User: The target is ribosome-binding factor A from Desulfomonile tiedjei.

Target sequence: MANFRKNRVAELLRQAISDIVILRIKDPRVQGITITEVQMSADLKSARVYFSSLTDGKTETHLQGLNAAEGFIRRQLRQELDLKYIPELAFFYDTSFDNFHRINRILKEIGPKDDDES

Starting minibinder sequence: MFDKLRSFLRSQGYSESKINEVIDLVLEIAADEEVGDRFLRFLRRIAAYNGNNDPVPLKFYAENADMPVETLRELAEALVSAFEEIKRARQ

Model: All structures and binding effects here are computed estimates, and none has been tested by experiment.

User: The first candidate carries Ser17Asp and Arg41Asn. Binder Ser17 has no lasting contact with the target, while Arg41 forms a salt bridge with target Glu37. What happens?

Model: Predicted affinity is essentially unchanged, so the starting design remains the running best. Neither new residue engages the target. Binder Asp54 gains a salt bridge with target Arg14, which may offset the lost one.

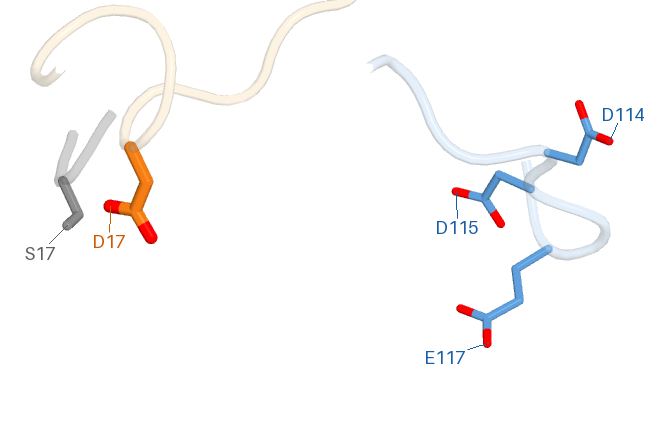
Ser17Asp is shown with the old side chain in gray, the new one in orange, and target Asp114, Asp115 and Glu117 in blue. In every panel, a dashed line is a polar contact in that particular model; the text goes by what most predictions agree on, which may be fewer bonds.

User: What about Val35Gln? The valine only grazes target Thr95 and Asn99.

Model: The calculation has no real preference, and the mutation is not kept. The glutamine amide hydrogen-bonds to target Thr95, but binder Arg38 loses its hydrogen bond to target Tyr50, so the two may cancel.

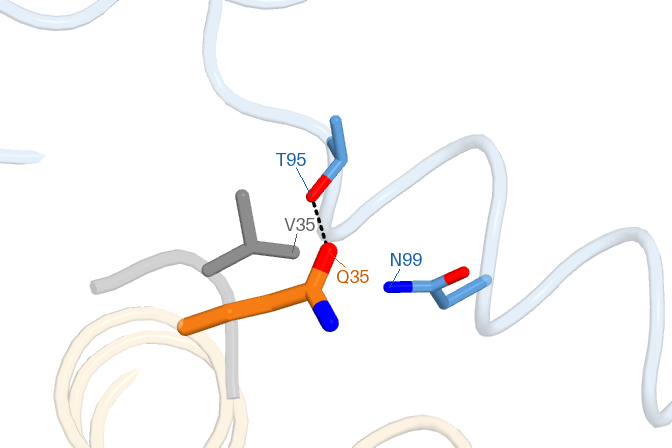
Val35Gln is shown beside target Thr95 and Asn99.

User: Binder Leu72, in helix 5, rests against target Phe100. How does Leu72Phe fare?

Model: It comes out level in the prediction, and leucine stays. The new ring also meets target Phe100, suggesting that either hydrophobic side chain can cover this spot.

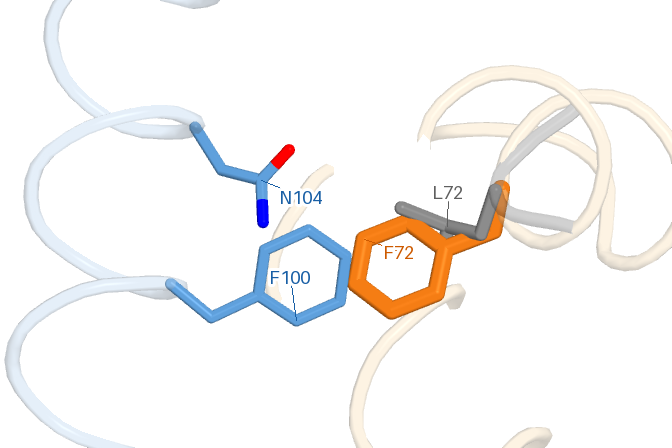
Leu72Phe is shown near target Phe100 and Asn104, with the old binder laid onto the new pose.

User: Next come Asn53Asp, in a loop, and Glu63Gln, in helix 4. Neither original residue holds a contact with the target.

Model: The modelled interface improves, and this candidate becomes the running best. The new residues make no lasting contacts either, and binder Arg38 loses its salt bridge with target Glu37. The contacts don't explain the gain, and neither mutation can be credited alone.

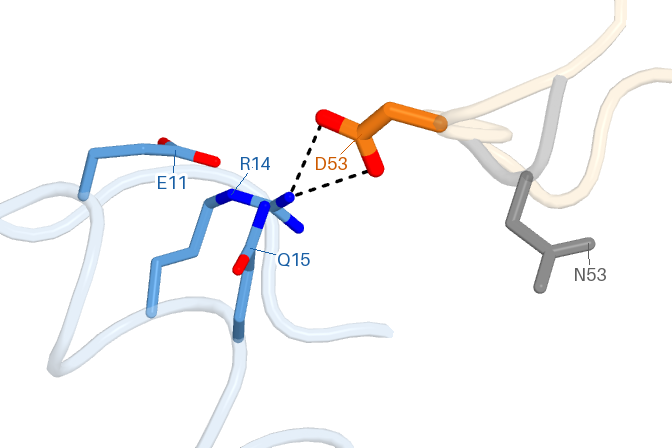
Asn53Asp is shown near target Glu11, Arg14 and Gln15, with the old binder laid onto the new pose.

User: What do Leu25Val and Glu28Tyr do in helix 2? Leu25 lies against target Arg102, Ile103 and Ile106, and Glu28 pairs with the charge of Arg102.

Model: Predicted affinity hardly moves, and neither is kept. The shorter valine no longer reaches target Ile106, and the tyrosine only brushes Arg102. These contacts may be dispensable, or the returning salt bridge between binder Arg38 and target Glu37 may compensate.

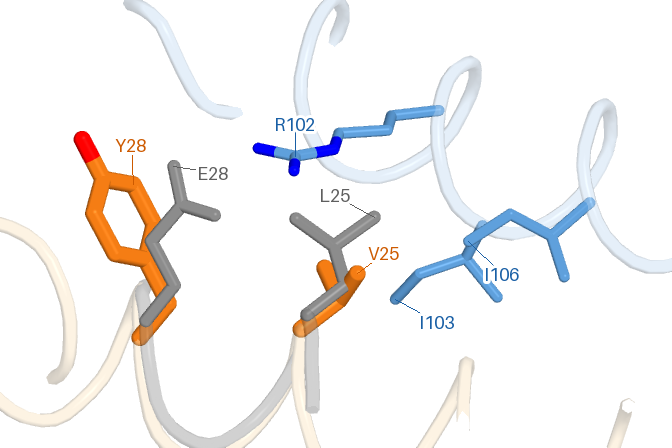
Leu25Val and Glu28Tyr are shown with target Arg102, Ile103 and Ile106.

User: And Leu79Tyr? That leucine, in helix 5, sits against target Phe100 and Ile103.

Model: This candidate is favored by the calculation and is the new running best. Tyrosine keeps both partners. Binder Ile29 now reaches target Ile103, Val56 meets target Thr36, and Glu34 hydrogen-bonds to target Tyr50, while binder Phe42, Leu43 and Ile46 lose touch with target Phe100. The larger ring may help by changing how the neighboring helices sit.

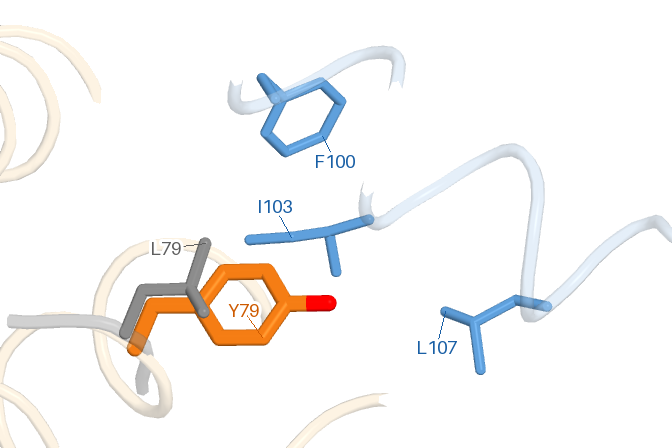
Leu79Tyr is shown with target Phe100, Ile103 and Leu107.

User: Binder Arg38, in helix 3, lies against target Tyr50 and Asp94, with a hydrogen bond to the first and a salt bridge to the second. What does Arg38Gly do?

Model: The prediction is about the same, so the running best stands. Glycine gives up those interactions and only skims target Ser96. The arginine's contacts apparently add little overall, perhaps because polar groups are also well satisfied by water.

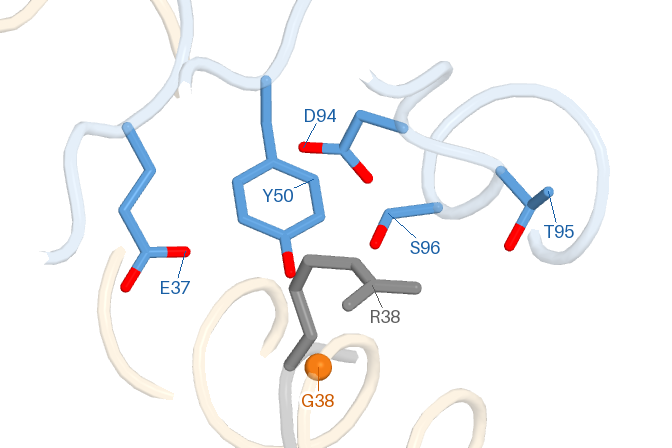
Arg38Gly is shown with target Glu37, Tyr50, Asp94 and Ser96.

User: Now take Gln63Glu, Asp66Gly and Tyr79Met together. Gln63 grazes target Phe97, Asp66 forms a salt bridge with target Lys108, and Tyr79 meets target Phe100 and Ile103.

Model: Predicted affinity decreases, and all three are dropped. Methionine retains the tyrosine's partners, but Glu63 and Gly66 hold no target contacts. The pose shifts: binder Lys18 loses its hydrogen bond to the target Leu107 backbone, and binder Val22 and Leu25 leave target Ile106. The lost salt bridge and looser helix 2 are plausible causes, though no mutation is isolated.

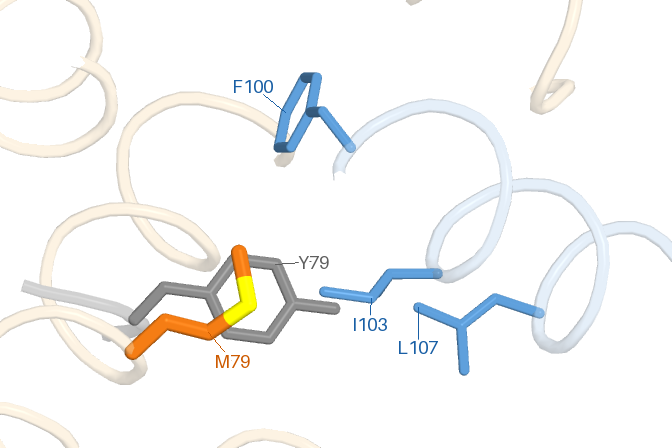
Tyr79Met is shown with target Phe100, Ile103 and Leu107.

User: How about Leu25Tyr with Glu34Lys? Leu25 touches target Arg102, Ile103 and Ile106, while Glu34 has a salt bridge to target Arg48 and a hydrogen bond to Tyr50.

Model: The pair comes out behind in the prediction and is discarded. Tyr25 hydrogen-bonds to target Asn99 but leaves Ile106, and Lys34 finds no partner. Binder Glu28 also loses its salt bridge to target Arg102. The bulky ring may crowd helix 2, or the lysine may be unwelcome near target Arg48; this candidate cannot separate the two.

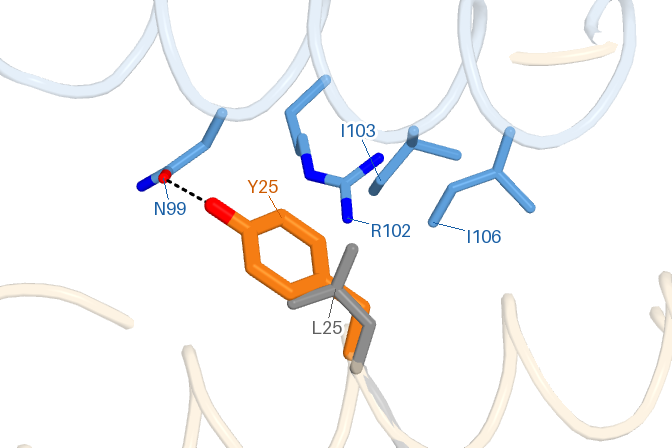
Leu25Tyr is shown with target Asn99, Arg102, Ile103 and Ile106.

User: What about Arg38Gln, replacing the arginine that bonds to target Tyr50 and Asp94?

Model: The calculation rates it about equal, and arginine stays. Glutamine still lies against both target residues, without the hydrogen bond or salt bridge. Together with the glycine result, this suggests a tolerant position.

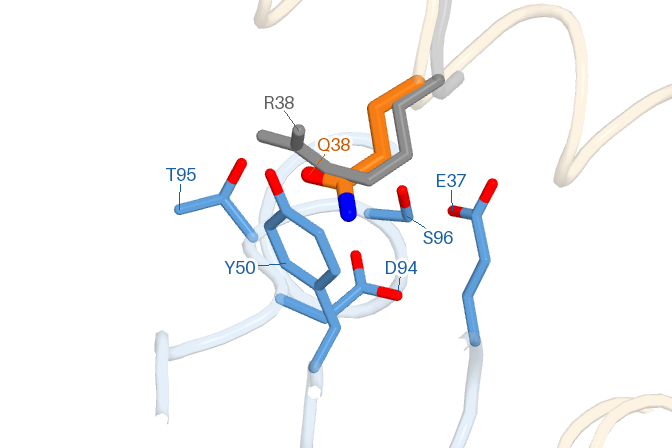
Arg38Gln is shown with target Glu37, Tyr50, Asp94 and Ser96.

User: Phe60Gly and Asn64Val both fall in helix 4. Phe60 rests on target Phe100, and Asn64 lightly touches target Phe100 and Asn104. What is the result?

Model: The modelled interface deteriorates, so neither is carried forward. Both positions lose contact with the target, and binder Glu34 lets go of target Arg48 and Tyr50. Glycine removes aromatic cover from target Phe100 and tends to destabilize helices, making it a likely cause, although the valine may contribute.

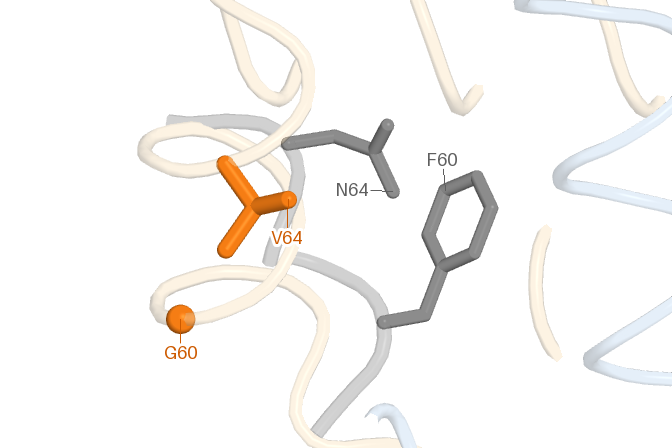
Phe60Gly and Asn64Val are shown with the old binder laid onto the new pose and no target residue close enough to draw.

User: Another candidate combines Arg44Glu, Leu58Arg and Lys59Arg. Of the originals, only Lys59 has a steady partner, target Phe97.

Model: Predicted affinity increases, and all three join the running best. Arg59 keeps target Phe97, reaches Leu54 and hydrogen-bonds to Thr34, while Glu44 and Arg58 remain unengaged. Arginine's long reach and flat, hydrogen-bonding tip may suit this mix of polar and hydrophobic surface, but its share of the gain is not isolated.

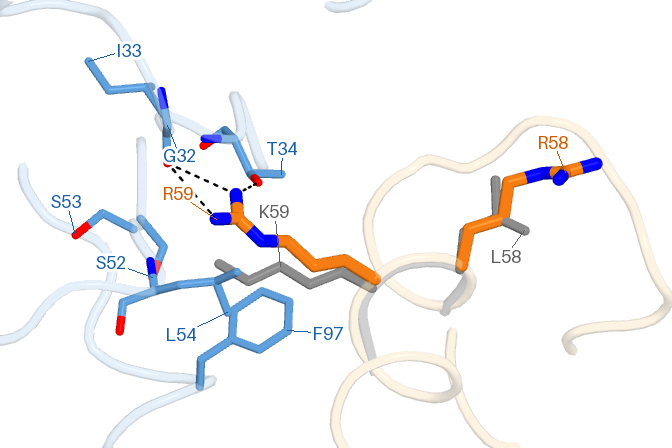
Lys59Arg and Leu58Arg are shown with target Thr34, Ser53, Leu54 and Phe97.

User: What if Tyr79Leu restores the original residue? The tyrosine still sits against target Phe100 and Ile103.

Model: The two are about even in the prediction, and tyrosine is retained. Leucine covers the same pair, although binder Ile29 slips off target Ile103. Tyrosine's earlier advantage therefore seems to depend on the rest of the binder.

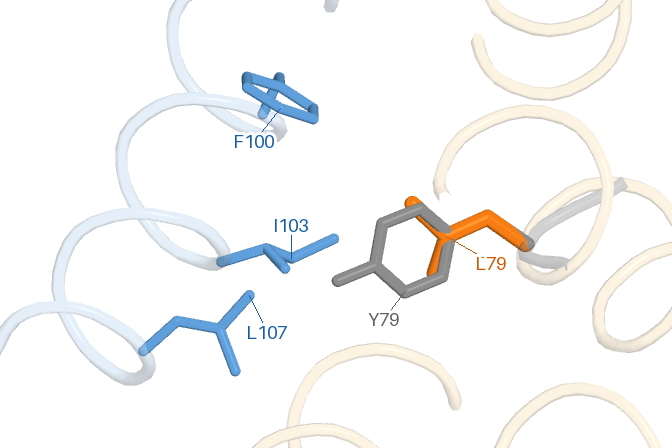
Tyr79Leu is shown with target Phe100, Ile103 and Leu107.

User: And Ile46Gln, in helix 3? That isoleucine no longer has a regular target contact.

Model: It comes out ahead in the prediction and becomes the running best. Glutamine has no target partner either, but binder Arg45 gains a salt bridge with target Glu11, and binder Arg38 switches its salt bridge from target Glu37 to Asp94. The effect is probably indirect, and these contacts don't establish its cause.

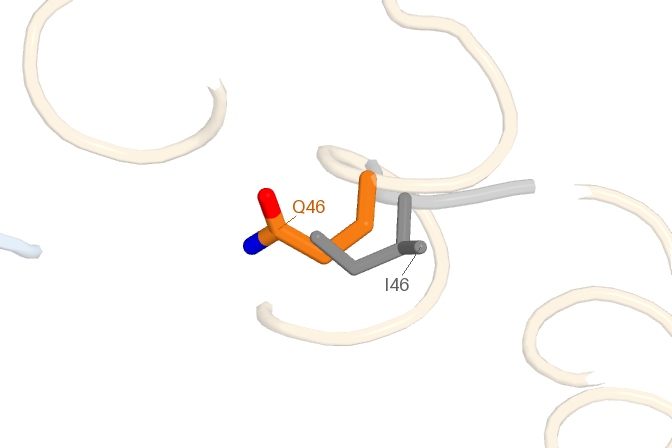
Ile46Gln is shown with no target residue close enough to draw.

User: Consider Ile29Lys, Arg59Gln and Gln63Phe. Ile29 touches target Asn99 and Ile103. Arg59 hydrogen-bonds to target Thr34 and the Ser53 backbone and lies against Leu54 and Phe97, both of which Gln63 grazes.

Model: This candidate is strongly disfavored by the calculation and is dropped. The binder cannot be placed reliably, so its new contacts are unknown. A charge beside target Ile103, loss of the arginine's hydrogen bonds, or added bulk at binder position 63 could each contribute.

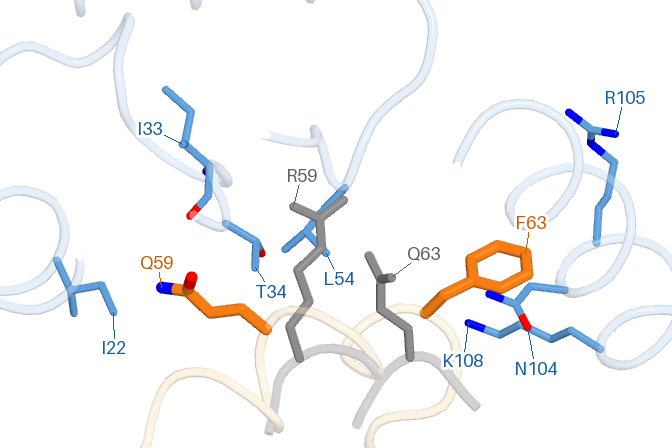
Arg59Gln and Gln63Phe are shown with target Thr34, Leu54, Asn104 and Lys108.

User: How does Glu21Asp fare? The glutamate, in helix 2, leans on target Ile106.

Model: Predicted affinity holds steady, and glutamate stays. Aspartate keeps both the charge and the contact with target Ile106, so the extra length seems unimportant.

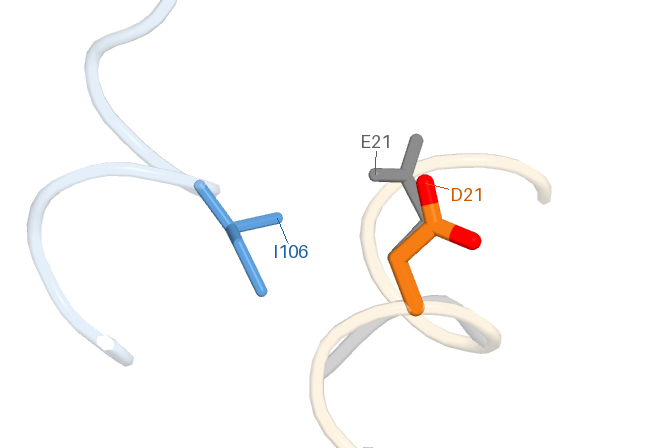
Glu21Asp is shown beside target Ile106.

User: Which design is best overall, and what does this target want from a binder?

Model: The best carries Arg44Glu, Ile46Gln, Asn53Asp, Leu58Arg, Lys59Arg, Glu63Gln and Leu79Tyr. It comes out far ahead of the start in the prediction, with a confidently modelled interface.

Its sequence is: MFDKLRSFLRSQGYSESKINEVIDLVLEIAADEEVGDRFLRFLERQAAYNGNDDPVPRRFYAQNADMPVETLRELAEAYVSAFEEIKRARQ

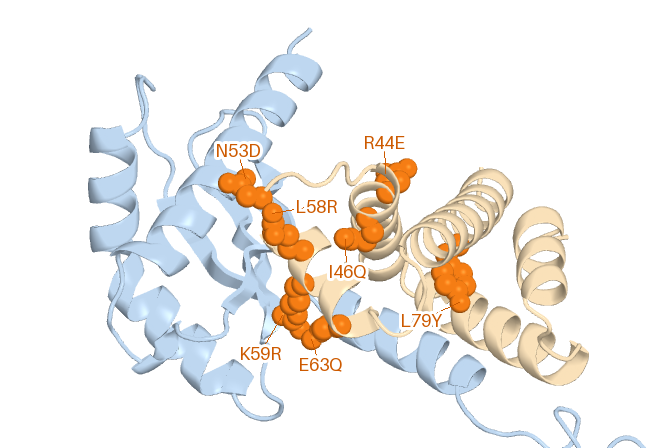
The whole final complex is shown with the target in pale blue, the binder in pale orange, and side chains that differ from the start as orange spheres.

The predictions favor hydrophobic cover over target Phe97, Phe100, Ile103, Ile106 and Leu107. Binder Phe39, Phe42 and Phe60 supply aromatic surface, and Leu9, Val22, Leu25 and Ile29 supply aliphatic surface, though several of these were never varied. Leucine or phenylalanine serves at binder position 72, and tyrosine or leucine at 79, depending on the background.

Around that patch, the favored designs have binder Arg59 reaching target Thr34 and the Ser53 backbone, Glu34 near target Tyr50, and Asp66 beside target Lys108. Glutamine is preferred to isoleucine at binder position 46, while position 38 tolerates very different residues.

The calculations argue against stripping the ring from binder position 60, placing lysine at 29 or 34, putting tyrosine at 25, or giving up Arg59 or Asp66. Each warning comes from combined mutations, so the individual effects remain uncertain.